# Mutating a minibinder against a FeoA-like domain

The target is a ferrous iron transporter FeoA-like domain-containing protein from Planctomycetota, possibly just one domain of it.

Target sequence: MNGTGDGTRIPLTQLLRGQRAVIDAESLTTLSEADRGLLRAMGVHESCELKVCKAGAPCIIEVERTRVGLCGSVASKVLVKPCDGCPAA

Its binding site combines a helix bearing Ala34, Leu38, Ala41 and Met42 with a strand running from Thr66 to Leu70, followed by Cys71 and Ser73. An 89-residue minibinder covers the site mainly with its first helix and second strand.

Starting binder: SSKYKVFRIKPNFSPEERERIIRRIRNVLRLKEEDPNDYIIHMTPDNTLFVLSSFSGFSKEELKDALKFMKGEKVEEVSPEEFFELLNN

Modelled complex:
């Protein structure tokens, strides 16, 4: 475990199956209005916790009790802070 | 028998209609109180929408009713295998 995870942000498409992460709110502000609207409609919003069900592009994530698929052109623009080292409870 | 149903909705809708459609479908799924692991909502880059649901999820008729405000939409049931192959390519 490292103590520098606070600054680590990676594209959503780089998470592996089973990993958990939190959406980086700053990354959402750089998206187009259309992309933000799509994400919002799917329940993907700032500070949202997610779990990767299928890695890659397209990816499938679980968010707010719904599994959603995101194509690579959208998912690669969403940055997340992985929390694999976070306590389970 | 079959664990999943997959519906494909071919788009004749604008980006704004895209958001409305996704919110409408997500709301219907929430109202049915289905296990979130039993359904997936996925939008392809060409704006084709796929909805995977469990056997107890919403029917083709319910999906058509949820989308009746749109003109020219086509709702087709497709095989779950074809959908999962799409996600892996």
């Amino acid at each position: 475990m490292n103590g520098t995870g606070d600054g680590t942000r990676i594209p959503l498409t780089q998470l592996l199956r089973g990993q958990r992460a939190v959406i980086d709110a700053e990354s959402l502000t750089t998206l187009s209005e259309a992309d933000r609207g799509l994400l919002r409609a799917m329940g993907v919003h700032e500070s949202c916790e997610l779990k990767v069900c299928k890695a890659g592009a397209p990816c499938i994530i679980e968010v707010e009790r719904t599994r959603v698929g995101l194509c690579g052109s959208v998912a690669s623009k969403v940055l997340v802070k992985p929390c694999d080292g976070c306590p389970a409870a | 028998s079959s664990k999943y149903k997959v519906f494909r909705i071919k788009p004749n809708f604008s980006p704004e209609e895209r958001e409305r459609i996704i919110r409408r479908i997500r709301n219907v799924l929430r109202l049915k109180e289905e296990d979130p692991n039993d359904y997936i909502i996925h939008m392809t880059p060409d704006n084709t929408l796929f909805v995977l649901s469990s056997f107890s999820g919403f029917s083709k008729e319910e999906l058509k009713d949820a989308l009746k405000f749109m003109k020219g939409e086509k709702v087709e049931e497709v095989s779950p295998e074809e959908f999962f192959e799409l996600l892996n390519n």

All structures and binding effects here are model predictions, so experiments might disagree. Each design is compared with the parent sequence, the best one so far.

## Design 1: E19R and I22L

The E19R/I22L variant's predicted affinity decreases. In the parent, binder Glu19 rests against target Gly37, and binder Ile22 against target Ala41 and Met42. The variant cannot be placed reliably, so the cause is unclear.

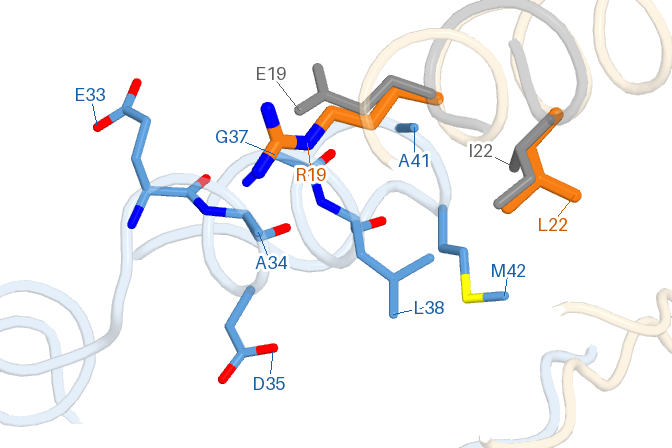
E19R and I22L overlaid on the parent complex near target Gly37, Ala41 and Met42, with old side chains gray, new ones orange and target residues blue. Here and below, any dashes link polar atoms that lie close in one sampled model; the description keeps to bonds found in a majority of the models.

## Design 2: P36E and H42Y

The P36E/H42Y variant is a weaker predicted binder than the parent. Binder Pro36 ordinarily touches target Arg65, while binder His42 meets target Pro58 and hydrogen-bonds to the Gly69 backbone. Tyrosine may be too bulky here, but no dependable arrangement emerges to check.

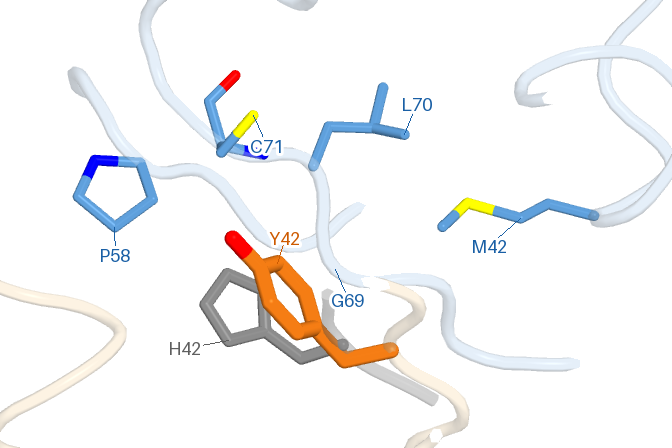
H42Y beside target Pro58 and Gly69.

## Design 3: H42K and L87F

For predicted binding, H42K with L87F is detrimental. Flexible lysine replaces the histidine ring, and larger phenylalanine replaces the leucine lying against target Lys54 and Ile60. Again the binder's position is uncertain, and the parent stays.

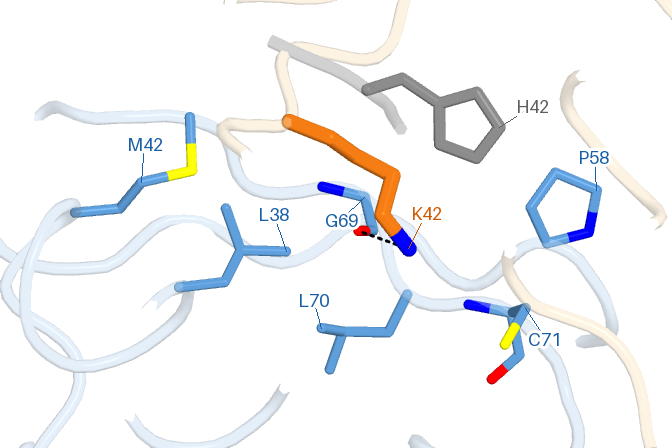
H42K near target Pro58, Gly69 and Leu70.

## Design 4: E33V and P45E

With E33V and P45E, the modelled complex strengthens greatly. Binder Pro45 only touched target Cys71; Glu45 keeps that contact and hydrogen-bonds to both the backbone and side chain of target Ser73. Binder Met43 also pairs its backbone with target Gly69.

Position 33 makes no lasting contact before or after, so Glu45 is the likelier contributor, though it is not tested alone. Both mutations carry forward.

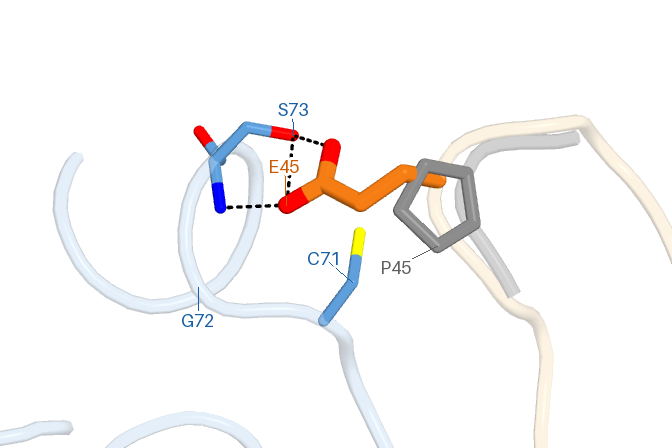
P45E beside target Cys71, Gly72 and Ser73.

## Design 5: Y39L and E45N

Predicted affinity falls in the Y39L/E45N variant. Binder Leu39 pairs its backbone with target Arg67 but gives up tyrosine's contacts with Arg65 and Thr66. Shorter, uncharged Asn45 still bonds to the side chain of target Ser73 but misses its backbone, plausibly loosening this end of the interface.

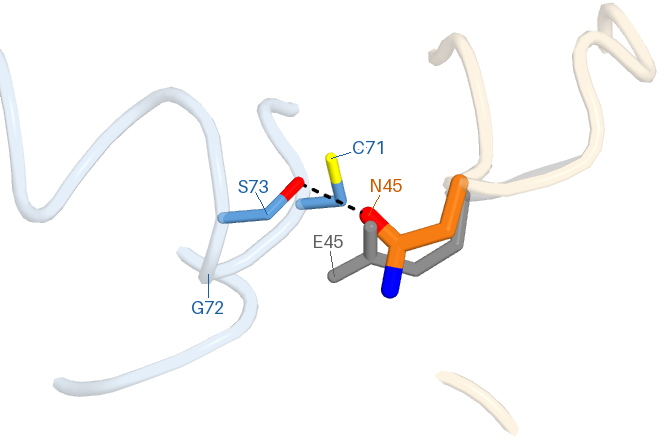
E45N beside target Cys71, Gly72 and Ser73.

## Design 6: E19I, R30L, Y39V and N47R

Set against the parent, the E19I/R30L/Y39V/N47R variant is a stronger predicted binder. Binder Ile19 trades a salt bridge to target Arg40 for nonpolar contact with Leu38, while still covering Gly37 and Ala41. Binder Leu30 settles against target Thr66, giving up a bond to the Glu64 backbone, and binder Val39 pairs with the backbone of target Arg67.

Where binder Asn47 had no stable partner, long, positive Arg47 forms a salt bridge with target Asp35 and a hydrogen bond with Ser73. The four mutations share the credit and enter the parent sequence.

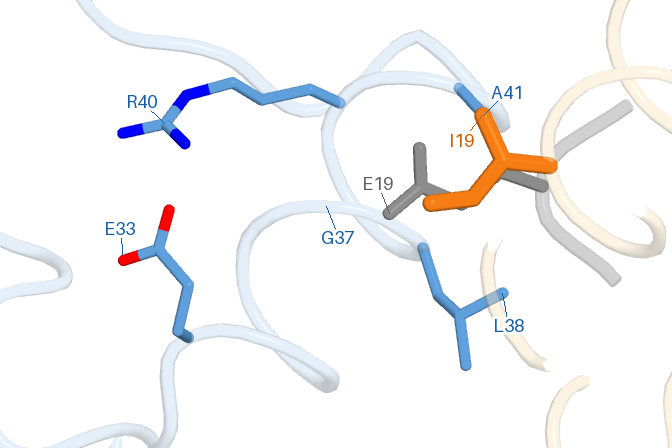
E19I among target Gly37, Leu38, Arg40 and Ala41.

## Design 7: R26E and L87V

As far as predicted binding goes, R26E with L87V is highly detrimental, leaving no trustworthy placement. The parent's Arg26 lies against target Met42 and donates a hydrogen bond to its backbone. Glutamate cannot donate that bond and may repel target Glu64. Valine also shortens the binder side chain that touched target Ile60.

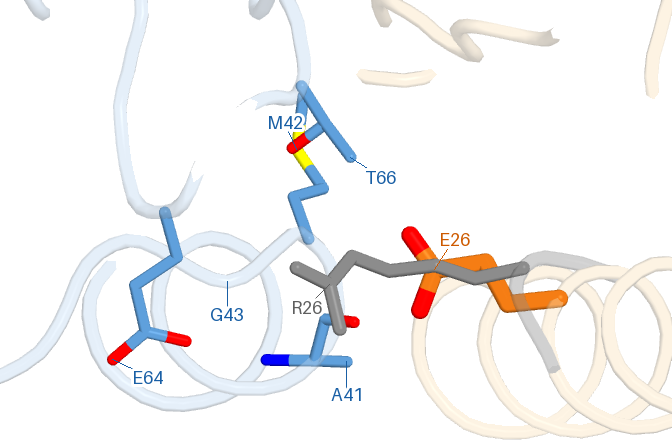
R26E overlaid on the parent complex near target Met42, Glu64 and Thr66.

## Design 8: I19E and L30E

Owing to I19E and L30E, the modelled complex weakens. Binder Glu19 touches the same target residues as isoleucine, Gly37, Leu38 and Ala41, but puts a charge on a nonpolar patch, which is probably costly. Binder Glu30 only grazes target Thr66, and binder Val39 loses its backbone pairing with Arg67.

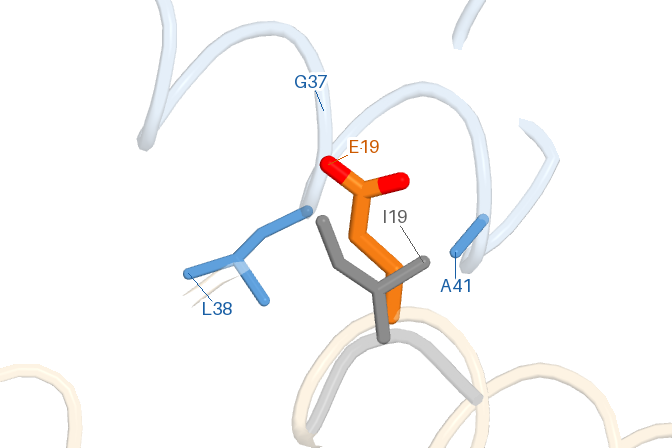
I19E against target Gly37, Leu38 and Ala41.

## Design 9: I22K and N89P

The I22K/N89P variant's predicted affinity drops sharply. Binder Lys22 leaves target Ala41 for Met42, Gly43 and Thr66, forming a salt bridge with Glu64, and binder Pro89 moves closer to target Pro58. Meanwhile, binder Ile19 loses target Gly37 and Leu38, and binder Arg23 loses Ala41. The new salt bridge apparently cannot make up for looser packing between the helices.

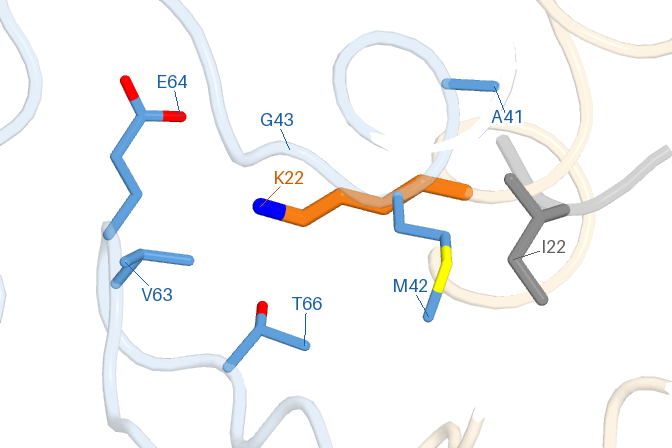
I22K near target Ala41, Met42 and Glu64, with the parent binder overlaid on the new complex.

## Design 10: I22T and R23M

The I22T/R23M variant is expected to bind far more weakly than the parent. Both original side chains touched target Ala41; neither replacement holds any target residue, and the binder shifts. Smaller, more polar threonine may be unable to anchor the helix as isoleucine does.

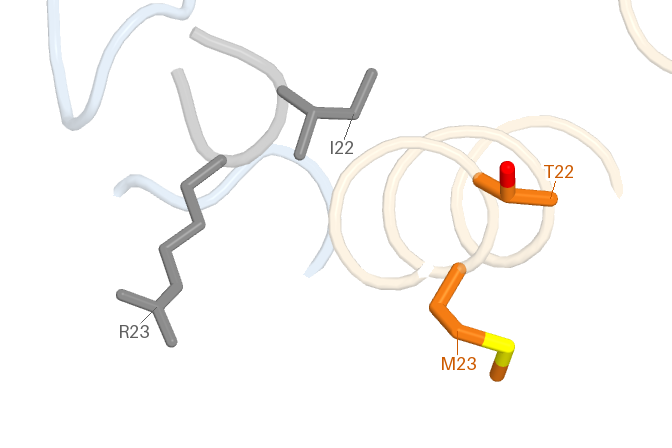
I22T and R23M with the parent binder overlaid on the new complex, and no target residue near enough to draw.

## Design 11: P36A, N37D, R47K and L87K

Together, P36A, N37D, R47K and L87K harm predicted binding. Binder Ala36 only brushes target Arg65, Asp37 brings a negative charge near target Glu62, and Lys87 abandons target Ile60. Binder Lys47 keeps the salt bridge to target Asp35 but loses Ser73, suggesting that arginine's broad tip is better at linking the two.

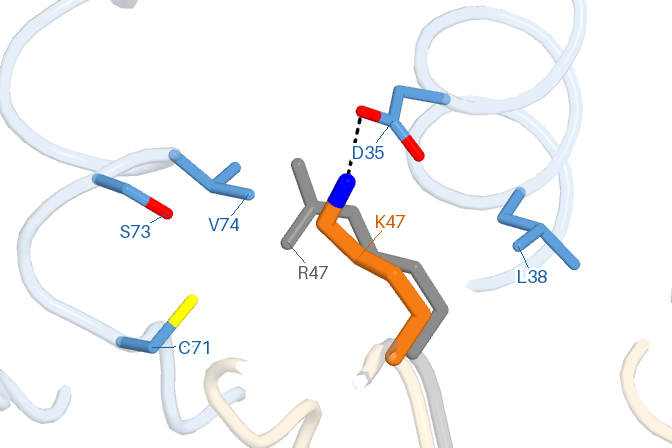
R47K near target Asp35 and Ser73.

## Design 12: R47H and N89S

With R47H and N89S, the predicted complex weakens. Binder His47 touches target Leu38 and hydrogen-bonds to Asp35, but the salt bridge and Ser73 bond disappear. Binder Glu45 also loses its bonds to the backbone of target Gly72 and Ser73. Position 89 stays peripheral, so position 47 is the likelier cause.

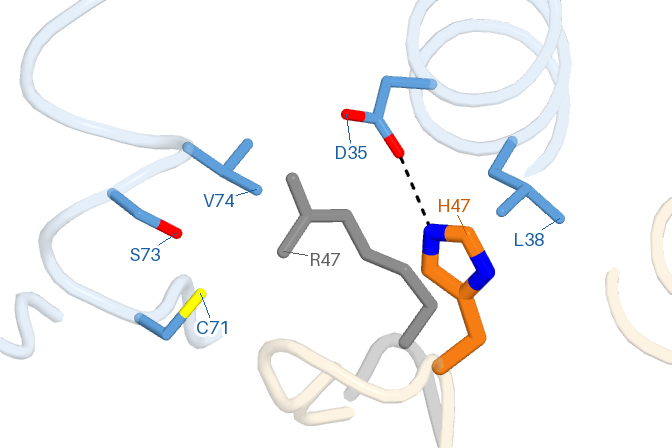
R47H near target Asp35, Leu38 and Ser73.

## Design 13: I19Y and R23N

Computed affinity decreases for the I19Y/R23N variant. Binder Tyr19 covers target Gly37 and Ala41 but misses Leu38, and short Asn23 scarcely reaches Ala41. Binder Leu30 also leaves target Thr66. A flat ring may fit this patch less well than branched isoleucine.

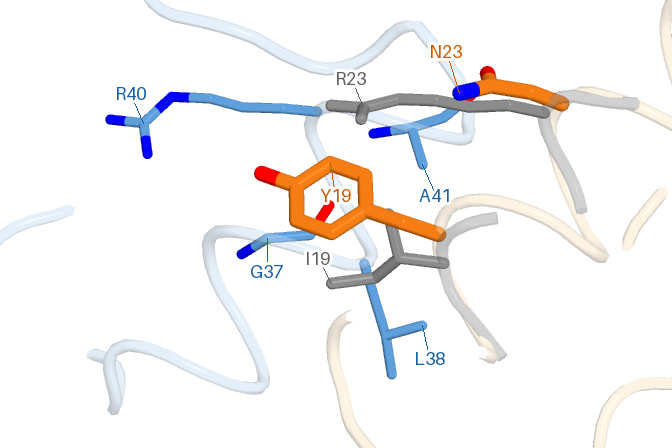
I19Y and R23N facing target Gly37, Leu38 and Ala41.

## Design 14: I41D and E45Q

The I41D/E45Q variant is a much weaker predicted binder, with no reliable placement. Binder Ile41 normally leans on target Met42 while its backbone pairs with Arg67 and Gly69. Aspartate forms strands poorly and would put a charge against that methionine. Glutamine also removes the charge facing target Ser73, so either mutation could matter.

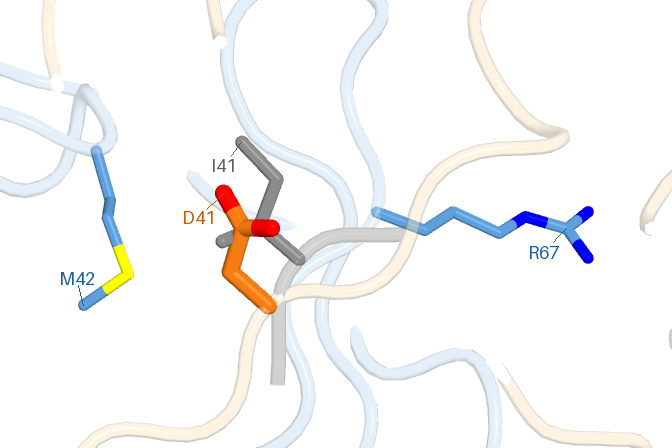
I41D beside target Met42 and Arg67.

## Design 15: P15V and I40L

For predicted binding, P15V with I40L is beneficial. Binder Pro15 only skimmed target Leu38, whereas Val15 rests on both Ala34 and Leu38. Binder Leu40 keeps isoleucine's contact with target Arg67 and adds Ile60 and Val68, and binder Leu30 gains a hold on target Arg65. Broader nonpolar coverage probably explains the gain, and both mutations carry forward.

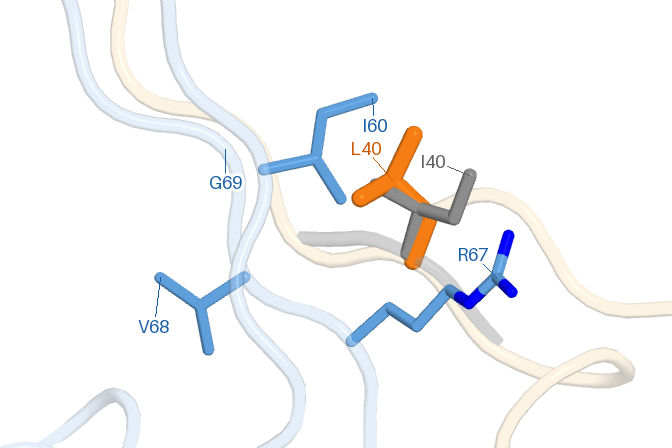
I40L against target Ile60, Arg67 and Val68.

## Design 16: V15T and R47I

Owing to V15T and R47I, the modelled complex weakens. Binder Thr15, shaped like valine but more polar, keeps target Ala34 and loses Leu38. Short, uncharged Ile47 retains none of arginine's contacts with target Asp35, Ser73 and Val74.

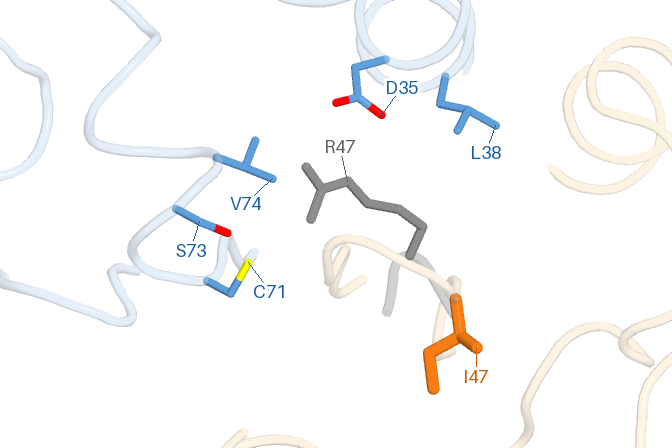
R47I near target Asp35, Ser73 and Val74.

## Design 17: L30F and H42Q

The L30F/H42Q variant's predicted affinity is roughly maintained. Binder Phe30 keeps target Thr66 but loses Arg65. Binder Gln42 gives up target Pro58 and gains a hydrogen bond to the Gly69 backbone. Gains and losses seem to balance, and the parent stays.

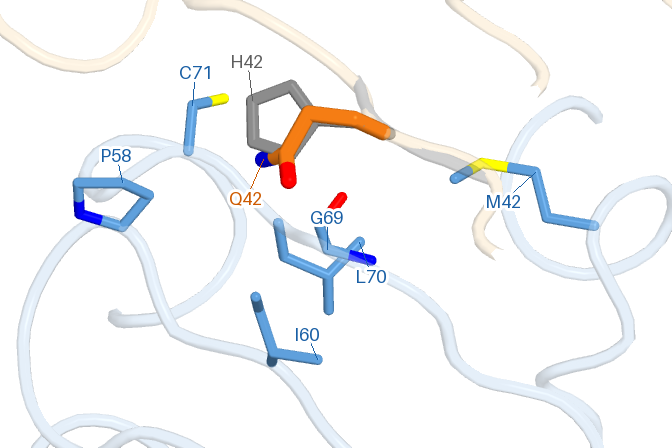
H42Q beside target Pro58 and Gly69.

## Design 18: I41M and R47M

The I41M/R47M variant is a weaker predicted binder than the parent. Binder Met41 preserves the contact with target Met42 and the backbone pairing. Binder Met47 is long but uncharged, and loses the bonds to target Asp35 and Ser73, which is the likelier explanation.

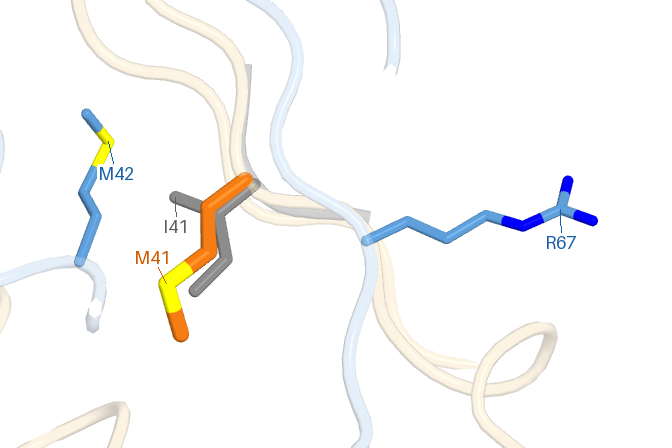
I41M beside target Met42 and Arg67.

## What this target wants

The best sequence is design 15, predicted to bind far more strongly than the starting binder. It carries P15V, E19I, R30L, E33V, Y39V, I40L, P45E and N47R.

Final binder: SSKYKVFRIKPNFSVEERIRIIRRIRNVLLLKVEDPNDVLIHMTEDRTLFVLSSFSGFSKEELKDALKFMKGEKVEEVSPEEFFELLNN

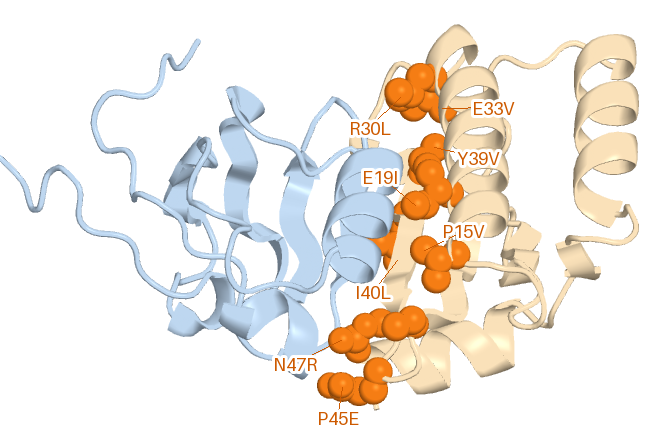
The final complex, with the target pale blue, the binder pale orange and side chains changed from the start as orange spheres.

Because mutations come in groups, individual preferences are inferences. The predictions favor branched, nonpolar side chains at binder positions 15, 19 and 22, covering the target helix from Ala34 to Ala41, with binder Arg23 beside Ala41 and Arg26 bonding to the Met42 backbone. Binder position 30 accommodates leucine or phenylalanine against target Thr66.

They also favor pairing the backbones of binder residues 39, 41 and 43 with the target's Arg67 to Cys71 stretch. Binder Leu40 covers target Ile60 and Val68, a nonpolar residue 41 meets target Met42, and histidine or glutamine suits binder position 42. Beyond the strand, binder Glu45 bonds to target Gly72 and Ser73, while binder Arg47 links target Asp35 and Ser73.

The predictions disfavor charge at binder positions 19, 22 and 41, and acidic residues at 26 and 30. Every design that replaces binder Ile22, Glu45 or Arg47 is predicted to bind more weakly, even when the substitution is conservative.